# Tuning an antibody Fv against a bacterial COQ10 START domain protein

The target is a bacterial coenzyme Q-binding protein COQ10 START domain-containing protein.

Target sequence, whose residues take no prefix: MTEIRRSALLPYSSGIIYQLINDVESYPQYMDGCVGAEVLSRSEDLMEARLDLAKAGIKLSFITRNQLKHNRSVSLKLVDGPFDDLRGEWTLLALGDEACKVSLHLHFVLANSLVGAATKQLFNSVANNLVDALVKRANAQYGK

Starting Fv, numbered sequentially along its heavy (H:) and light (L:) chains: VH: EVTLKESGPALVKPTQTLTLTCTFSGFSLTTSNVGVGWIRQPPGKALEWLANIYSSDSKLYNPSLKNRLTISKDTSKNQVVLTMTNMDPVDTATYYCARVRYMFLLVWGQGTMVTVSS VL: DIQMTQSPSSLSASVGDRVTITCLASEDIGDALAWYQQKPGKAPKLLIYATSNLQSGVPSRFSGSGSGTDYTLTISSLQPEDFATYYCQQGFKGKITFGGGTKVEIK

This is the structural model for those sequences.
Amino acid sequence: MTEIRRSALLPYSSGIIYQLINDVESYPQYMDGCVGAEVLSRSEDLMEARLDLAKAGIKLSFITRNQLKHNRSVSLKLVDGPFDDLRGEWTLLALGDEACKVSLHLHFVLANSLVGAATKQLFNSVANNLVDALVKRANAQYGK
Amino acid sequence: EVTLKESGPALVKPTQTLTLTCTFSGFSLTTSNVGVGWIRQPPGKALEWLANIYSSDSKLYNPSLKNRLTISKDTSKNQVVLTMTNMDPVDTATYYCARVRYMFLLVWGQGTMVTVSS
Amino acid sequence: DIQMTQSPSSLSASVGDRVTITCLASEDIGDALAWYQQKPGKAPKLLIYATSNLQSGVPSRFSGSGSGTDYTLTISSLQPEDFATYYCQQGFKGKITFGGGTKVEIK
Repeated sequence: MTEIRRSALLPYSSGIIYQLINDVESYPQYMDGCVGAEVLSRSEDLMEARLDLAKAGIKLSFITRNQLKHNRSVSLKLVDGPFDDLRGEWTLLALGDEACKVSLHLHFVLANSLVGAATKQLFNSVANNLVDALVKRANAQYGK
Repeated sequence: EVTLKESGPALVKPTQTLTLTCTFSGFSLTTSNVGVGWIRQPPGKALEWLANIYSSDSKLYNPSLKNRLTISKDTSKNQVVLTMTNMDPVDTATYYCARVRYMFLLVWGQGTMVTVSS
Repeated sequence: DIQMTQSPSSLSASVGDRVTITCLASEDIGDALAWYQQKPGKAPKLLIYATSNLQSGVPSRFSGSGSGTDYTLTISSLQPEDFATYYCQQGFKGKITFGGGTKVEIK
């Protein structure tokens, strides 16, 4: 069982960071270990997405269903993939109009019968670096 | 013990809509990462995946058939329903439902033969 | 879409023979591969999932191997009940694709 809790203070509005979190099809451009992404469906309060991870000959693909609260949170749950459990929540706290605190809480259990230690290390590495990758992307796109 | 059973018409005319029901027991669509899928097999030919539905109500469709397929569930009845529009004689096949997990088809129903002809 | 090329399409073998069936994926599928056995008039039965994991109740003479794009089902000593059609199936990228099947017949 693994838990990841990460946060960052950013000089960008919660709206900007919310849009970056939900721009999942751009993740392969900047998120180390993410090699593919596809939005399978989207509405105002719901997004279903597939993510493909790869590193050093190891690959992992999974689908999440994300419940969206505009500019405030993104709650994700597993639809299908080599996990026994996958749940997470992005939370955004507006700090005025031009800053926010972004937080990620992620809980995951990879299915031991389907994946080995290297696959667990791949997912853990990508997951631990998610917030830092997002911060770097935000700075590249919106930094002064 | 997990079982699944397909039901629906044995004969459908061209252009009609096929409706198939999968009734299952031994599990419920309340657990994440669990679903029911539909697969067909034309006589003497290979298997073809049609669609999956999950406990979350998330749906996956074969891209080549997506415009013709609708999948839904009734969790209280342990049923999954597939509809396929604009049936054609090439759609003649045995249709199976199966329990899905990890994108694998763990337990299959016995199948139901559907013939499409005038 | 990921395509699965299964070979051979058929083979003849004797009881006791070692049988090897291969599947080639059009791209790396990350070990997301299953093998099914189908006897005439019956539904397919899962044999192996995630490349090499035997499903409960499947005899140990069945084994799976491979990685990347190349996958193999092996029957170490063919038995009379093993004469059937075998299908590989990939489950990567949220789609399911089957191979064309391999019919194993008695020689």

Every structure and outcome here reflects a computational prediction of the interface, not a laboratory measurement.

## The loops of both chains

Step 1. Is the H:Y54W/L:D28Y/L:K93A variant worth pursuing for binding?

No, it is predicted to bind far worse than the starting design, which remains the current lead. In that design, H:Y54 rests against V79 and D80 and hydrogen-bonds to D80, L:D28 contacts K59, and L:K93 lies along R50 and D52. The variant has no reliable modelled placement, so its contacts cannot be read, and no single substitution can take the blame.

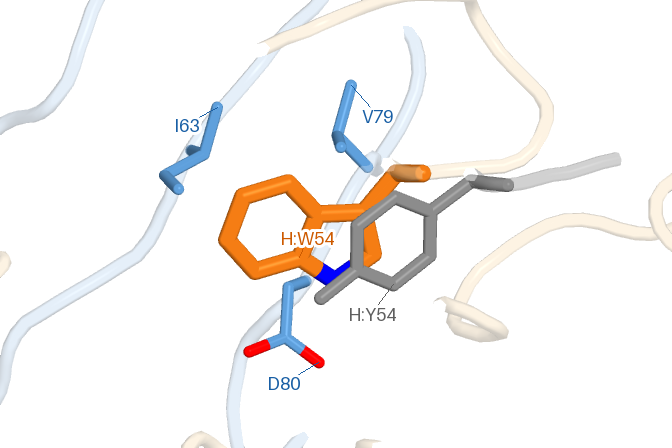
H:Y54W is shown with the old side chain in gray, the new one in orange, and target residues I63, V79 and D80 in blue. In every panel, a dashed line is a polar contact in that particular model; the description keeps to bonds found in a majority of the models.

Step 2. What consequence does H:F104Y/H:L106I/L:K93F have for binding to the target?

Predicted binding becomes weaker, and the variant is dropped. H:Y104 meets L114 more fully than the phenylalanine does, while H:106 makes no lasting contact in either form. L:F93 keeps the lysine's contact with D52 but loses R50 and the backbone hydrogen bond to S61. Nearby, H:R101 gains a salt bridge with D84, and H:Y102 trades D84, A111 and L114 for S61 and G81. These mixed changes do not reveal which substitution does the harm.

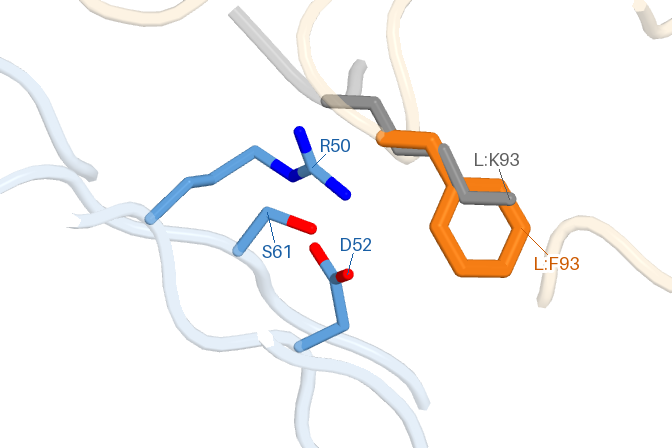
L:K93F is shown beside target residues R50, D52 and S61.

## Around target V79

Step 3. Is binding to the target diminished in the H:D57G/H:S58A/L:I29V variant?

No; predicted binding is enhanced, and this variant becomes the current lead. H:G57 gives up a faint contact with R65, and L:V29 now grazes K59. H:A58 loses the serine's hydrogen bonds to E48 and R65 and only brushes E48 and V79.

Meanwhile, H:S56 takes up a hydrogen bond to E48 and settles against V79, and the backbone of H:N33 pairs with that of V79. H:Y54 and H:Y102 lose their side-chain hydrogen bonds to D80 and D84, respectively. Smaller residues may let CDR-H2 seat more comfortably, though this step alone cannot divide the credit.

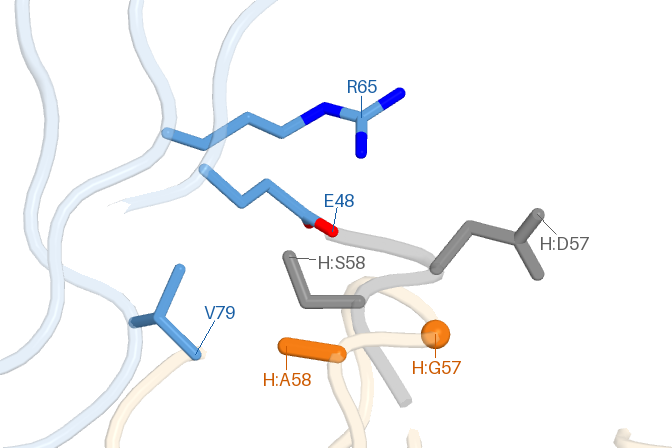
H:S58A and H:D57G are shown with target residues E48, R65 and V79.

Step 4. Does H:S32Y/H:A58N/L:Y49L gain or lose affinity compared with the current lead?

It loses a great deal of predicted affinity and is set aside. H:Y32 and H:N58 make fuller contact with L78 and V79, respectively, while L:L49 keeps L114 but lets go of S113. The hydrogen bonds from H:N33 to V79 and from H:S56 to E48 disappear. Added bulk may unseat the heavy-chain loops, but the substitutions are not tested separately.

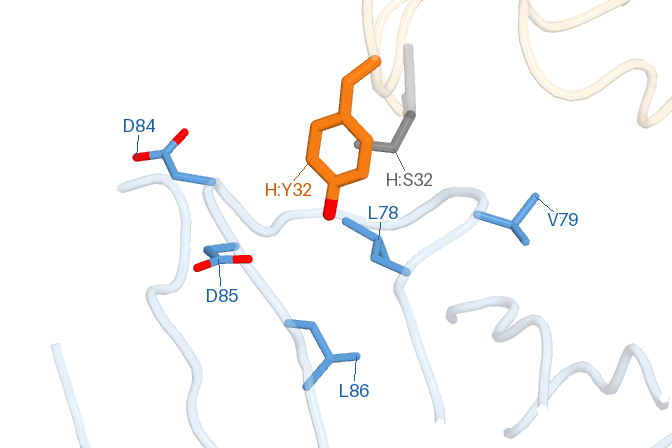
H:S32Y is shown near target residues L78, V79 and D84 to L86.

Step 5. Is the H:Y54G variant worth pursuing for binding?

No, its modelled binding is far worse, so the tyrosine stays. H:Y54 lies against I63, V79 and D80, and with glycine there the Fv finds no dependable position. The current lead already lacks the hydrogen bond from this tyrosine to D80, so the likely loss is the ring's cover over a largely nonpolar patch. Glycine may also loosen the loop.

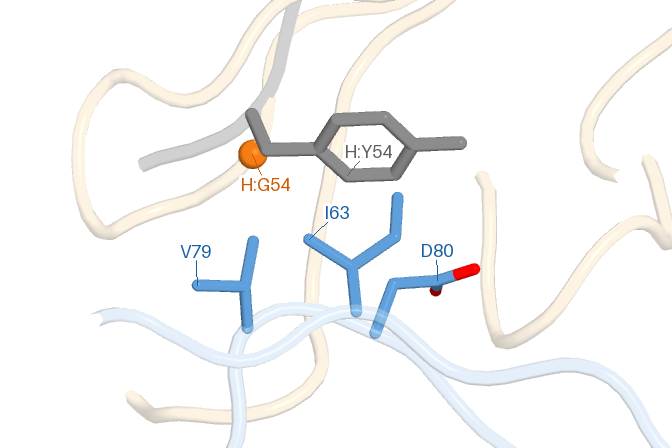
H:Y54G is shown against target residues I63, V79 and D80.

## The light-chain loops near G116 and K59

Step 6. What consequence does L:D31G have for binding?

Binding is predicted to weaken, and the aspartate is kept. L:D31 hydrogen-bonds to the backbone of G116, whereas glycine makes no stable contact. Across the interface, the H:N33 bond to V79 and the H:S56 bond to E48 vanish, while H:Y54 and H:Y102 regain their earlier bonds. The aspartate may therefore help orient the whole Fv.

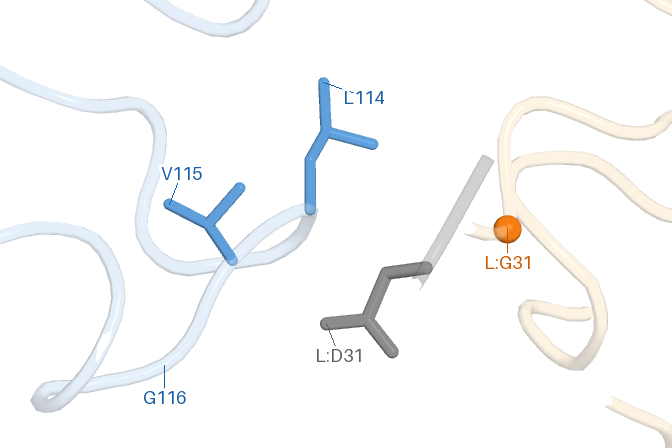
L:D31G is shown beside target residues L114, V115 and G116.

Step 7. Is binding diminished in the L:F92R variant?

Yes, predicted binding is greatly diminished, and the current lead stands. L:F92 nestles among V35, D52, K59 and L60, but the arginine variant cannot be placed with confidence. A flat, nonpolar ring probably suits V35, L60 and the hydrocarbon stem of K59, whereas arginine would bring a positive charge close to that lysine.

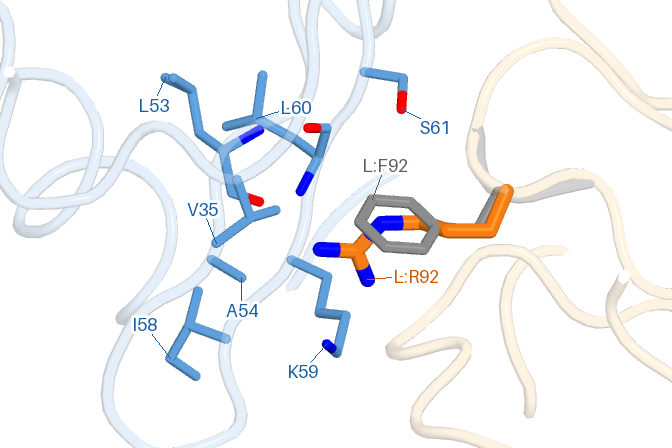
L:F92R, laid onto the earlier design's pose, is shown among target residues including V35, K59 and L60.

Step 8. Does L:D28N gain or lose affinity compared with the current lead?

Neither; computed affinity is about the same, and the substitution is not adopted. Asparagine, like aspartate, leans on K59 and hydrogen-bonds to it through its own backbone. Elsewhere, H:S32 gains contact with L78. The aspartate's charge appears to contribute little, consistent with its forming no salt bridge.

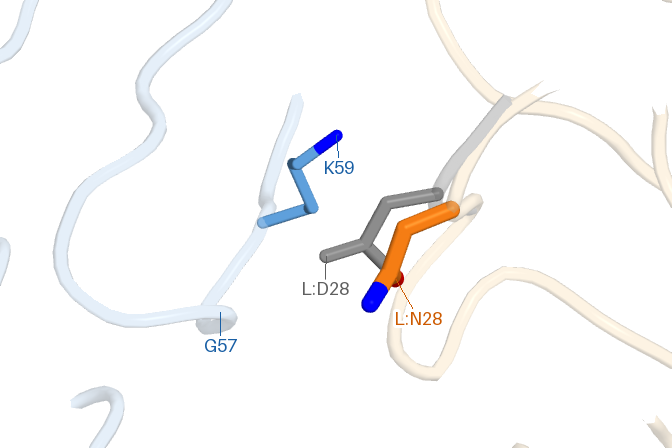
L:D28N is shown with target residues G57 and K59.

## CDR-H2 beside E48 and R65

Step 9. Is the H:S56R variant worth pursuing for binding?

No, it is expected to bind worse, so serine remains. Arginine keeps the backbone hydrogen bond to R65 and the contact with V79. It also stretches along R65 and K77 and bonds to the backbone of L78, but the serine's hydrogen bond to E48 is gone. That loss, together with a positive charge beside R65 and K77, may outweigh the added contact.

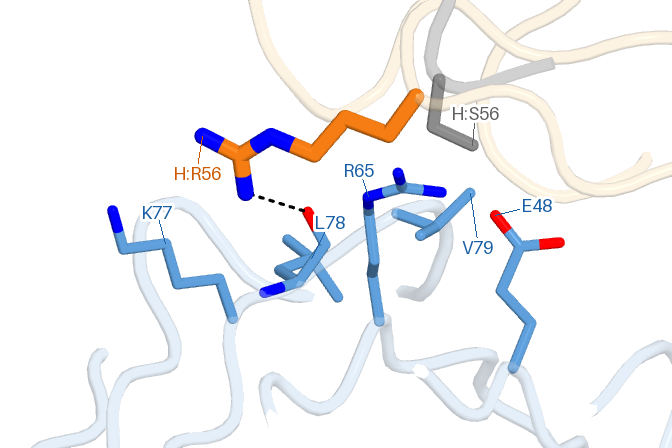
H:S56R is shown with target residues E48, R65, K77, L78 and V79.

Step 10. What consequence does H:A58S have for binding?

Modelled binding becomes weaker, and alanine is retained. Where alanine only skims E48 and V79, the restored serine hydrogen-bonds to E48, and H:Y54 again bonds to D80. However, H:F104 loses its packing against L114, and L:F92 its packing against L60. This reversal isolates alanine as a useful part of step 3, and suggests that the polar bonds do not repay the nonpolar contact lost.

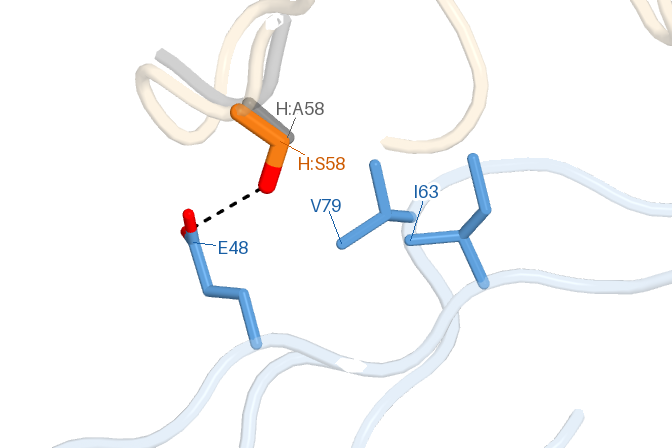
H:A58S is shown beside target residues E48, I63 and V79.

## The light chain facing K59 and R50

Step 11. Is binding diminished in the L:D28E variant?

No; it is predicted to be enhanced, and the variant becomes the current lead. A salt bridge with K59 replaces the aspartate's packing and backbone hydrogen bond, and H:R101 gains a bond to the backbone of F83. Glutamate's extra methylene probably brings its charge within reach of the lysine. That would also explain why neutralizing the shorter aspartate matters so little.

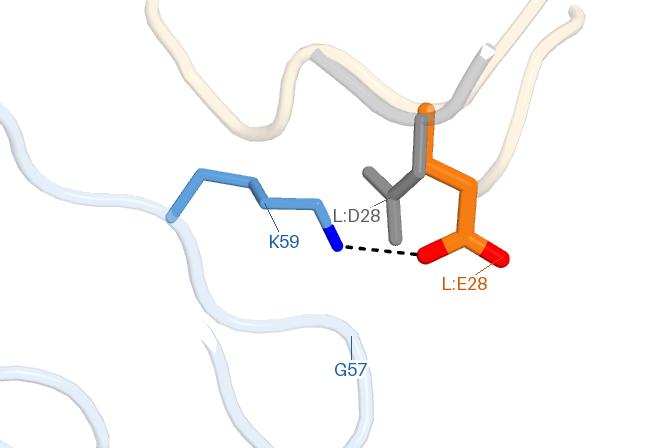
L:D28E is shown with target residues G57 and K59.

Step 12. Does L:G94I gain or lose affinity compared with the current lead?

It loses predicted affinity, so glycine stays. L:G94 lightly touches R50, while isoleucine finds no lasting partner, although neighboring L:K93 gains a backbone hydrogen bond to R50. The contacts do not explain the loss; a branched side chain may suit this loop's shape poorly.

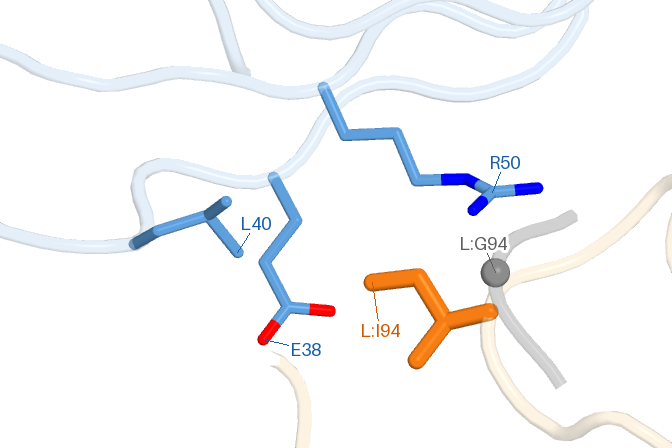
L:G94I is shown near target residues E38, L40 and R50.

## The G81 to F83 loop and the neighboring strands

Step 13. Is the H:N33G variant worth pursuing for binding?

No, it binds far worse in the prediction and is discarded. The backbone pairing with V79 survives, but the asparagine's hydrogen bonds to the backbone of G81 and F83 are lost. With no other contact changing, the side-chain amide looks like an important anchor on this target loop, though glycine's flexibility may add to the cost.

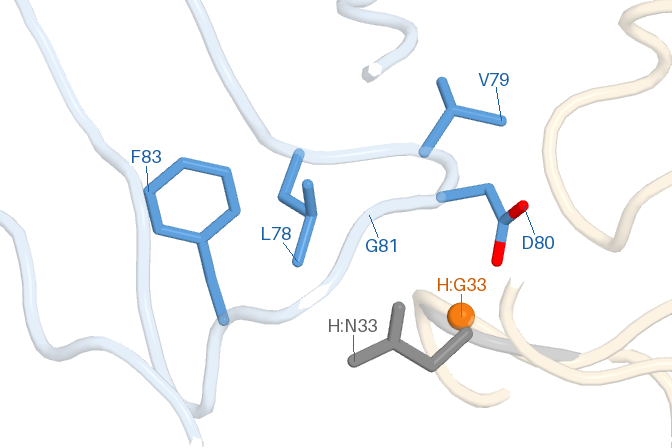
H:N33G is shown with target residues L78 to G81 and F83.

Step 14. What consequence does H:N33S/L:Y49A/L:F92R have for binding?

Computed binding becomes much weaker, and the current lead is unchanged. The substitutions remove the amide that bonds to G81 and F83, the ring against S113 and L114, and the ring against D52, K59 and L60. No trustworthy arrangement of the complex emerges. L:F92R is very damaging alone in step 7 and might suffice here, so the effects of the other two remain unknown.

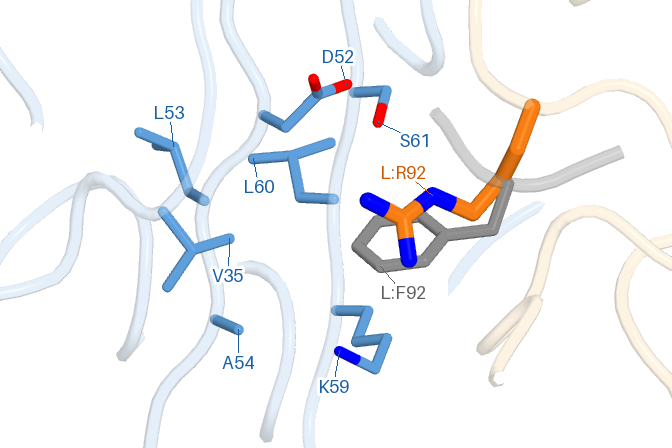
L:F92R is shown among target residues including V35, D52, K59 and L60.

Step 15. Is binding diminished in the L:A32L variant?

No; modelled binding is enhanced, making this the current lead. Alanine has no consistent contact with the target, whereas leucine reaches target L60, and the other contacts hold. The longer nonpolar side chain probably fills spare room beside a residue that L:F92 already touches.

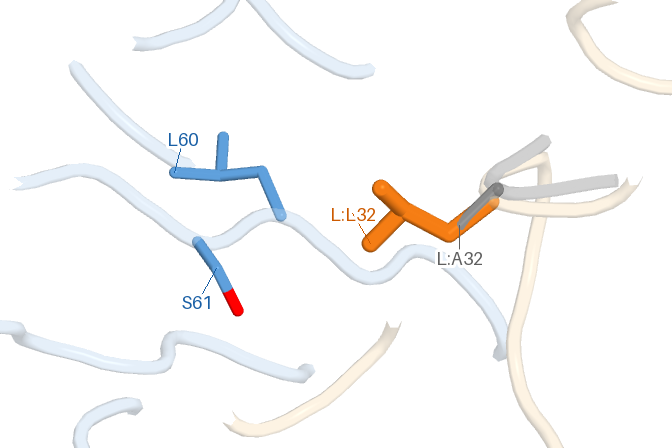
L:A32L is shown beside target residues L60 and S61.

Step 16. Does H:S56L/H:A58Y/L:G30Q gain or lose affinity compared with the current lead?

Its predicted affinity falls sharply, and it is not carried forward. In the current lead, H:S56 hydrogen-bonds to E48, H:A58 brushes L40, E48, I63 and V79, and L:G30 grazes G57 and K59. The variant yields no reliable pose. Leucine cannot replace the serine's hydroxyl, and the larger residues may crowd the interface, but their separate effects are unresolved.

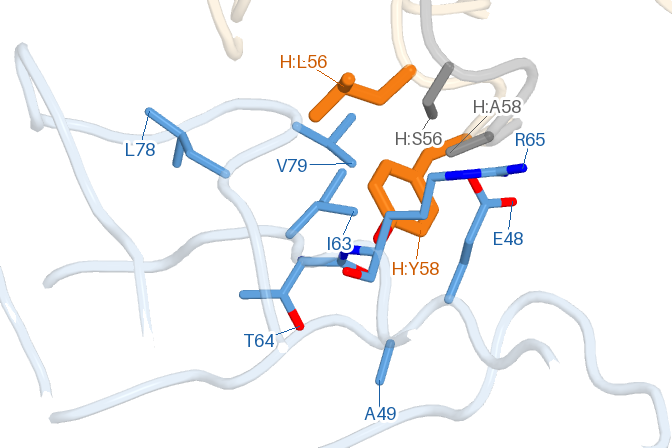
H:A58Y and H:S56L, laid onto the earlier design's pose, are shown with target residues including E48, I63, R65 and V79.

Step 17. Is the H:R101E variant worth pursuing for binding?

No, it is predicted to bind far worse, so arginine is kept. H:R101 hydrogen-bonds to the backbone of G81 and F83, while the variant's placement is too uncertain to interpret. Glutamate cannot donate hydrogen bonds to backbone carbonyls as arginine can, and nearby D80 and D84 may repel it.

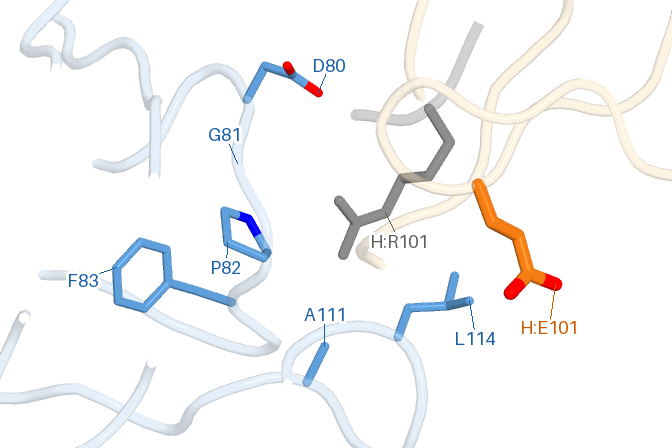
H:R101E is shown with target residues D80 to F83, A111 and L114.

## The whole interface

The best design is the lead from step 15, carrying H:D57G/H:S58A/L:D28E/L:I29V/L:A32L. It has a confidently modelled interface and is predicted to bind far better than the start.

Its sequence: VH: EVTLKESGPALVKPTQTLTLTCTFSGFSLTTSNVGVGWIRQPPGKALEWLANIYSSGAKLYNPSLKNRLTISKDTSKNQVVLTMTNMDPVDTATYYCARVRYMFLLVWGQGTMVTVSS VL: DIQMTQSPSSLSASVGDRVTITCLASEEVGDLLAWYQQKPGKAPKLLIYATSNLQSGVPSRFSGSGSGTDYTLTISSLQPEDFATYYCQQGFKGKITFGGGTKVEIK

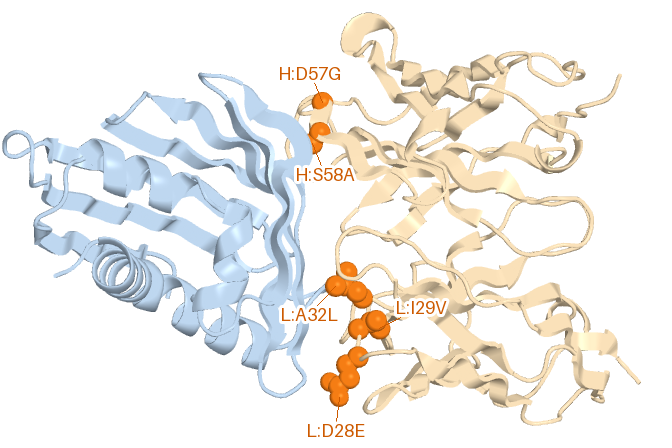
The final complex is shown with the target in pale blue, the binder in pale orange, and side chains that differ from the start as orange spheres.

On the heavy chain, the predictions favor hydrogen-bond donors, H:N33 and H:R101, facing the backbone of G81 and F83, and an aromatic H:Y54 over I63 and V79. Beside E48 they favor small residues: serine at H:56 and alanine at H:58.

On the light chain, they favor nonpolar L:F92 and L:L32 against target L60, an acid long enough to reach K59 at L:28, aspartate at L:31 and glycine at L:94. H:Y102, H:F104, L:Y49 and L:A50 surround target L114, and L:K93 meets D52 and S61, although none of these is tested alone.

The predictions argue against trimming anchoring side chains to glycine, adding bulk at H:56 or H:58, placing arginine at H:56 or L:92, and reversing the charge at H:101. They tend to reward a new contact when the existing ones stay in place.